# Substitutions in a minibinder against a ribonuclease HI family protein

The target was a ribonuclease HI family protein from the Patescibacteria group.

Target sequence: MMQSMINLQATDQVKIFSDGGARGNPGPAATGYVVIVGEEVVWEDKNYLGETTNNVAEYEAIKQALSKIASLPLLPKSIDCFLDSELVVKQLKGEYKIKQAHLALHATQVYQLIKQMKERGCAQISFNYVPRTQNKAADALVNQALDAQAKL

Starting binder: SVEEKLRKLIEEIDELDGPALVEVMLKKIEELGKKGVSNEELMKIIQTIAEMAYKIDRWIEAKEEGRDPGMSEEEAEELLKELYEYYENQ

Every structure here, and every gain, loss or tie, was a computational estimate rather than a measurement.

## N to H at position 39, Q to A at position 47, A to H at position 53

With these substitutions in the binder's third helix, predicted affinity decreased relative to the starting design, our first baseline. H39 kept a hydrogen bond to target Q116 but lost the one to Q112. A47 could not make glutamine's hydrogen bonds to target K63 and Q109, while H53 added packing against target L105. The missing polar contacts may explain the decline, though no substitution was tested alone.

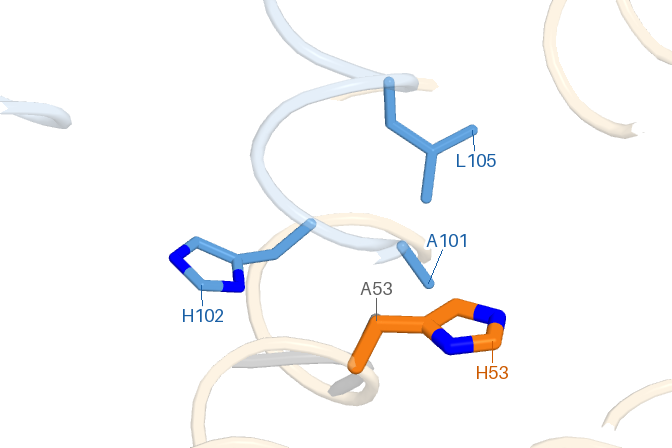
A to H at position 53 beside target A101, H102 and L105, with the old side chain gray, the new one orange and target residues blue. In every panel, a dashed line is a polar contact in that particular model; the text follows the consensus of the predictions, so the two can differ.

## Y to M at position 54

This trial came out level in the prediction, so the baseline stayed. Methionine packed against target T53, V56 and H102, just as tyrosine had. That suggested a long, flexible hydrophobic side chain could stand in for the aromatic ring.

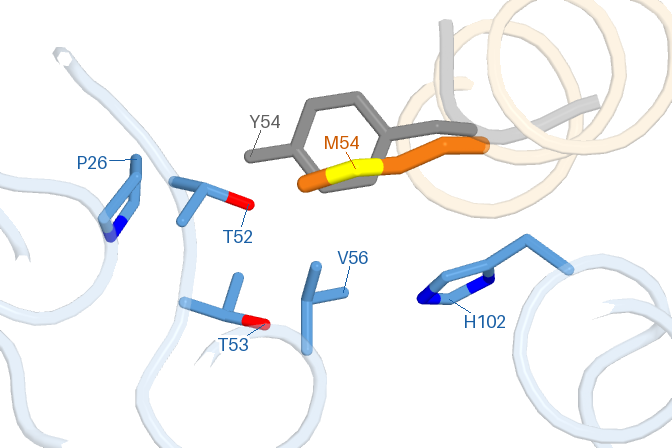
Y to M at position 54, with target P26, T52, T53, V56 and H102.

## I to F at position 10, D to M at position 14

This pair in the first helix was expected to give a stronger binder, and it became the baseline. Neither new side chain touched the target steadily, and D14's backbone hydrogen bond to target K97 disappeared. Nearby, binder G18 gained a backbone-to-backbone hydrogen bond with target I98. The benefit may have been indirect, and I could not assign it to either substitution.

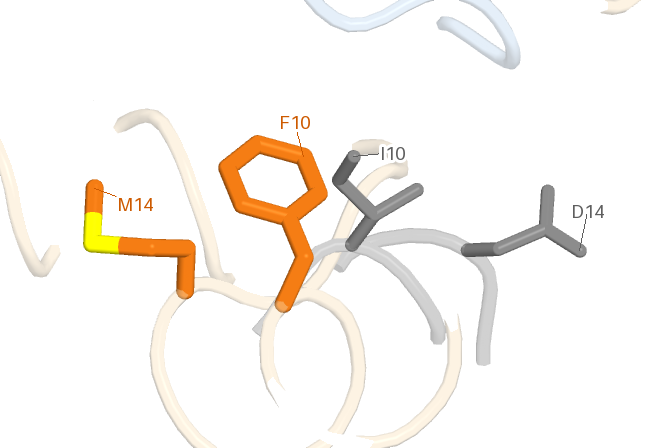
I to F at position 10 and D to M at position 14, with the old binder laid onto the new pose and no target residue close enough to draw.

## L to Q at position 16, M to F at position 43, D to T at position 57

Predicted affinity decreased sharply, and the baseline held. The variant had no reliable placement on the target. Previously, loop residue L16 had grazed target A101, M43 had packed against target Q109, Q112 and L113, and D57 had hydrogen-bonded to target A101 and H102. A rigid ring at 43 or the loss of the carboxylate at 57 could each have been costly.

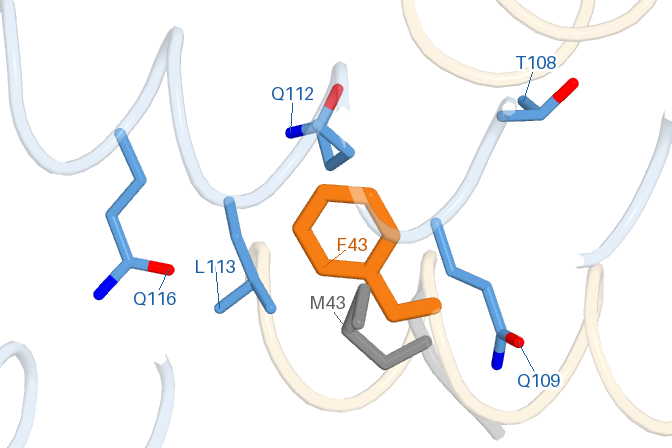
M to F at position 43, laid onto the earlier pose beside target T108, Q109, Q112, L113 and Q116.

## N to E at position 39, Y to L at position 54

This variant came out far behind in the prediction and was dropped. Again, no trustworthy arrangement emerged. N39 had hydrogen-bonded to target Q112 and rested on Q116, while Y54 had covered target T53, V56 and H102. Perhaps glutamate's charge was unwelcome, or branched leucine fitted less well than methionine had.

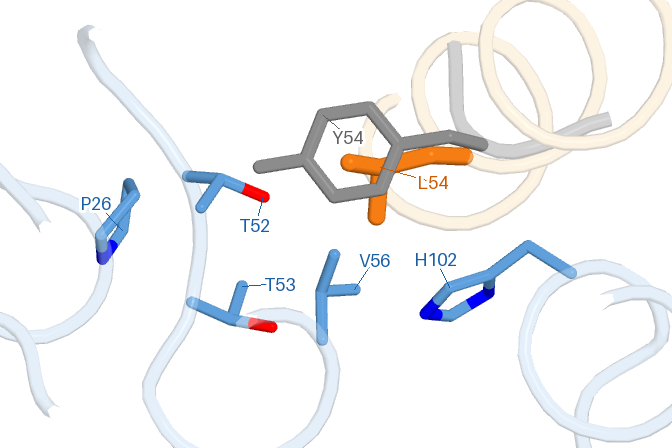
Y to L at position 54, with target P26, T52, T53, V56 and H102.

## I to V at position 29, L to R at position 42, Y to I at position 54

The result was expected to be a much weaker binder, so we kept the baseline. The binder shifted on the target. V29 only brushed target Q112, where isoleucine had packed, and R42 remained as marginal as leucine. I54 left the patch tyrosine had covered and met target A101 instead. Both branched aliphatic replacements at 54 had now accompanied large losses, although always alongside other substitutions.

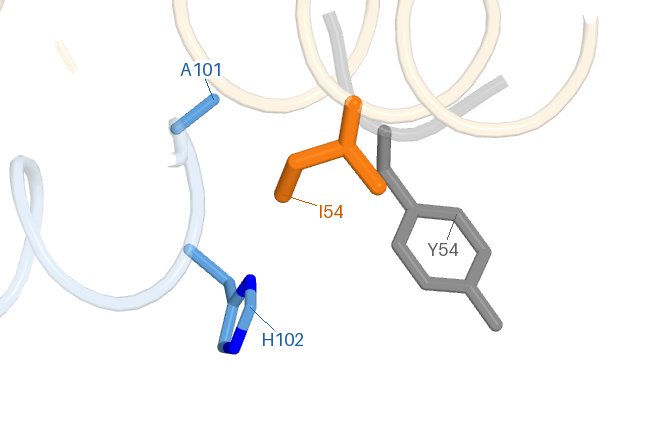
Y to I at position 54 near target A101 and H102, with the old binder laid onto the new pose.

## D to E at position 57

Predicted affinity increased, and E57 was carried forward. Like aspartate, glutamate hydrogen-bonded to the backbone of target A101 and H102 and to the H102 side chain. Its packing moved from H102 to target Q100 and A101. Exposed backbone NH groups near the start of a helix suit a carboxylate, and the extra methylene probably gave a more comfortable reach. The gain came even though binder G18 lost its bond to target I98.

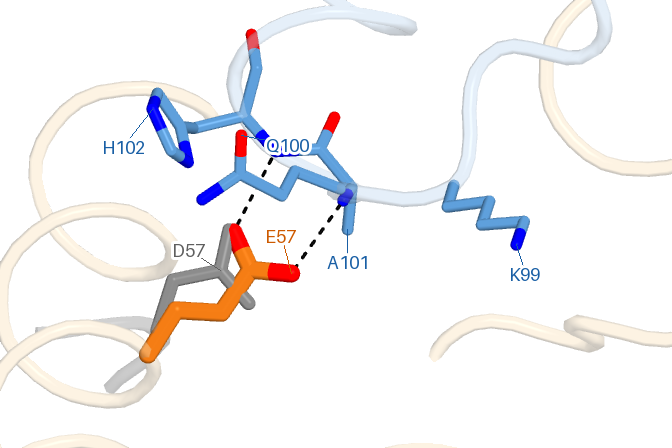
D to E at position 57, with target K99, Q100, A101 and H102.

## L to F at position 21, V to K at position 24

These substitutions in the second helix ranked lower in the prediction and were set aside. L21 had packed against target A101, A104 and L105, whereas F21 no longer reached A101. Position 24 made no steady contact either way, so my suspicion fell on the flat ring's fit.

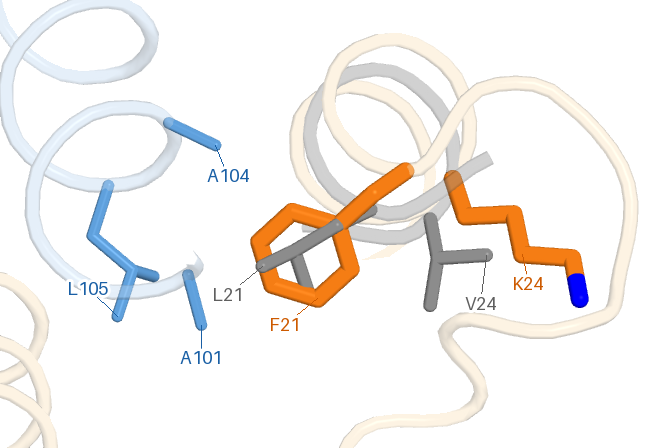
L to F at position 21 and V to K at position 24, with target A101, A104 and L105.

## E to D at position 73

Predicted affinity was essentially unchanged, as was the baseline. Neither acid engaged the target from this spot in the fourth helix. Binder N39 lost its hydrogen bond to target Q116, with no evident cost.

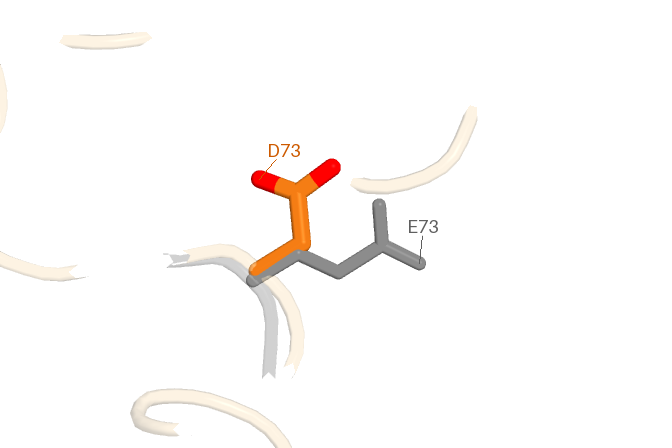
E to D at position 73, with no target residue near enough to draw.

## L to F at position 21, K to R at position 27, M to Q at position 43

This combination came out behind in the prediction and was not kept. F21 again missed target A101, and position 27 stayed clear of the target. Q43 exchanged methionine's packing on target Q112 and L113 for new hydrogen bonds to Q109 and Q112. Phenylalanine at 21 was common to this loss and the earlier one, strengthening the case against it.

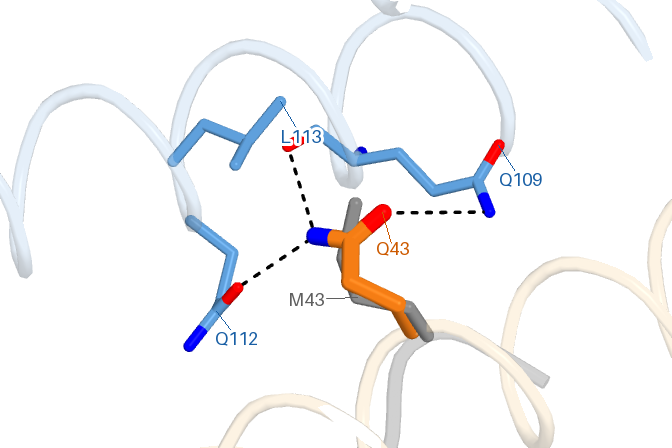
M to Q at position 43, with target Q109, Q112 and L113.

## M to Q at position 43

Alone, this substitution tied with the baseline in the prediction and was not adopted. Glutamine made the same exchange of packing for hydrogen bonds, apparently an even trade against the target's glutamines. That pointed away from Q43 as the cause of the preceding loss.

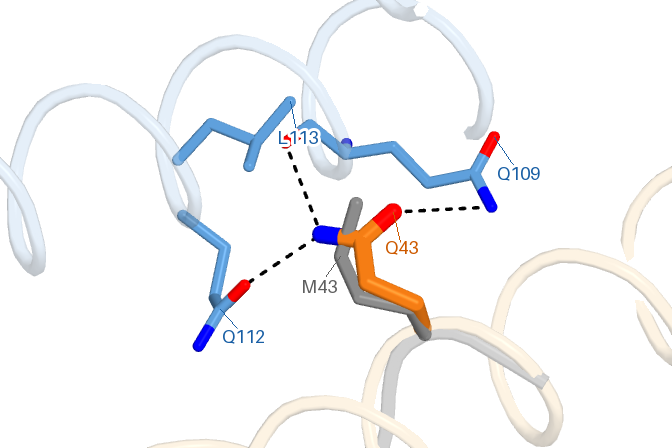
M to Q at position 43 as a lone substitution, beside target Q109, Q112 and L113.

## P to N at position 19, V to K at position 24, M to Q at position 43

This trial ranked higher in the prediction, and all three substitutions entered the baseline. Where P19 had lacked a steady contact, N19 hydrogen-bonded to the backbone of target I98, and binder G18 regained its own bond there. K24 stayed off the target, and Q43 repeated its polar contacts. Proline cannot donate a hydrogen bond, so its replacement was the likeliest source of the gain, though it was never isolated.

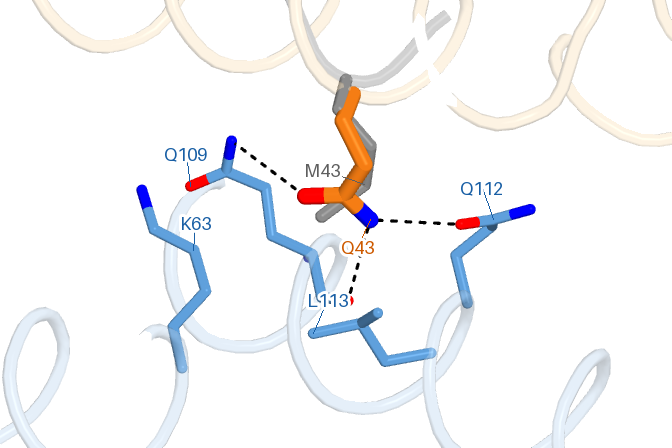
M to Q at position 43, with target K63, Q109, Q112 and L113.

## Q to N at position 43, E to M at position 57

Here predicted affinity decreased steeply, and the baseline stood. The shorter N43 kept hydrogen bonds to target Q109 but stopped packing on it and lost Q112. M57 gave up all of glutamate's contacts with target Q100, A101 and H102. Methionine has similar length but no carboxylate, which probably accounted for much of the loss.

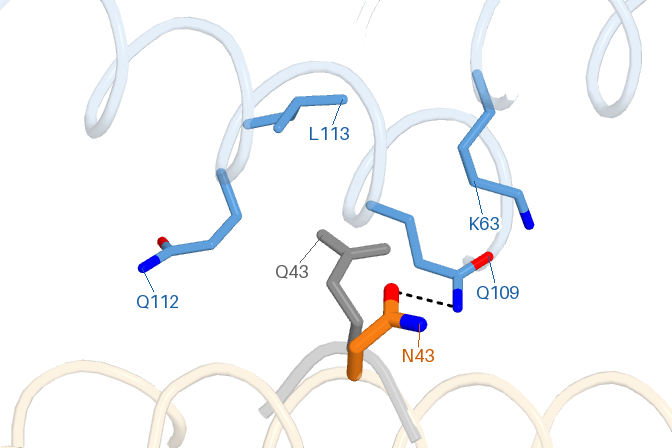
Q to N at position 43, with target K63, Q109, Q112 and L113.

## G to A at position 18, A to K at position 53, R to I at position 58

The variant ranked far lower in the prediction and was discarded. Its position on the target was uncertain. In the baseline, G18 bonded to the backbone of target I98, A53 sat against target H102, and R58 packed on target P26. Enlarging either small residue might have caused crowding, but I could not separate that from losing arginine.

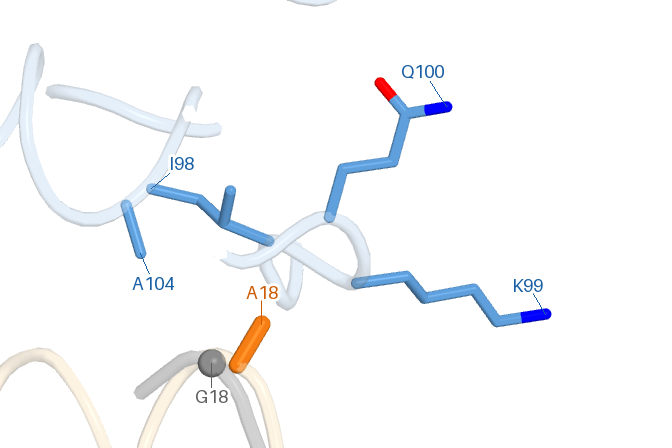
G to A at position 18, with target I98, K99, Q100 and A104.

## N to S at position 19, I to W at position 46, I to V at position 49

These substitutions were expected to make a weaker binder, leaving the baseline in place. S19 still hydrogen-bonded to target I98, and V49 still packed on target L105. W46 retained isoleucine's contacts with target T108 and Q109 but lost L105. A bulky ring and a shortened neighbor may have fitted that hydrophobic patch less closely.

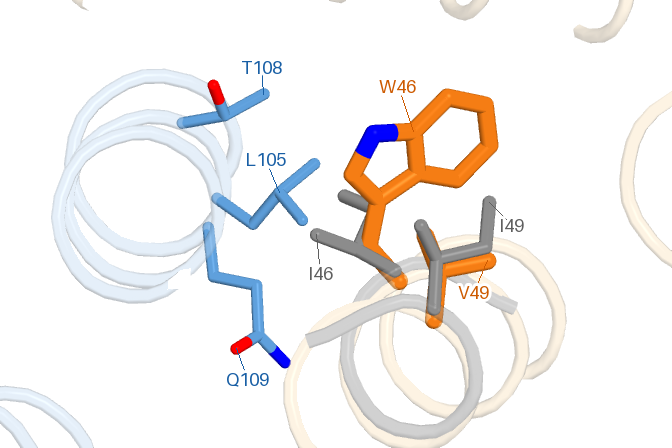
I to W at position 46 and I to V at position 49, with target L105, T108 and Q109.

## What the predictions favored

The best design came out far ahead of the start in the prediction. It carried F10, M14, N19, K24, Q43 and E57, and in its modelled complex F10 and M14 both packed on target A101.

Final binder: SVEEKLRKLFEEIMELDGNALVEKMLKKIEELGKKGVSNEELQKIIQTIAEMAYKIERWIEAKEEGRDPGMSEEEAEELLKELYEYYENQ

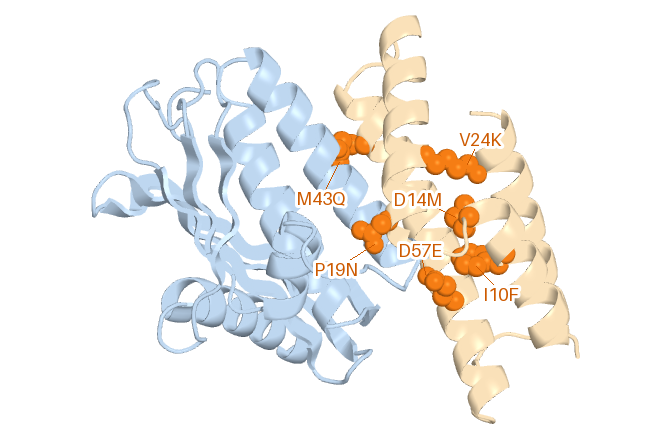
The final complex, with the target pale blue, the binder pale orange and the changed side chains as orange spheres.

The clearest preference was for a carboxylate at binder position 57, ideally glutamate, facing target A101 and H102. Around target L105, the predictions favored aliphatic packing from binder L21, M25, I46 and I49. Beside target I98, they favored glycine at 18 and a hydrogen-bonding residue at 19.

Binder N39 and Q47 supplied hydrogen bonds to the target's polar side chains, including K63, Q109, Q112 and Q116. Position 43 accepted methionine or glutamine, and 54 accepted tyrosine or methionine.

The things to avoid appeared to be aromatic rings at 21, 43 or 46, leucine or isoleucine at 54, large residues at 53, and removal of the acid at 57. All of these warnings came from combined substitutions, so they remained inferences.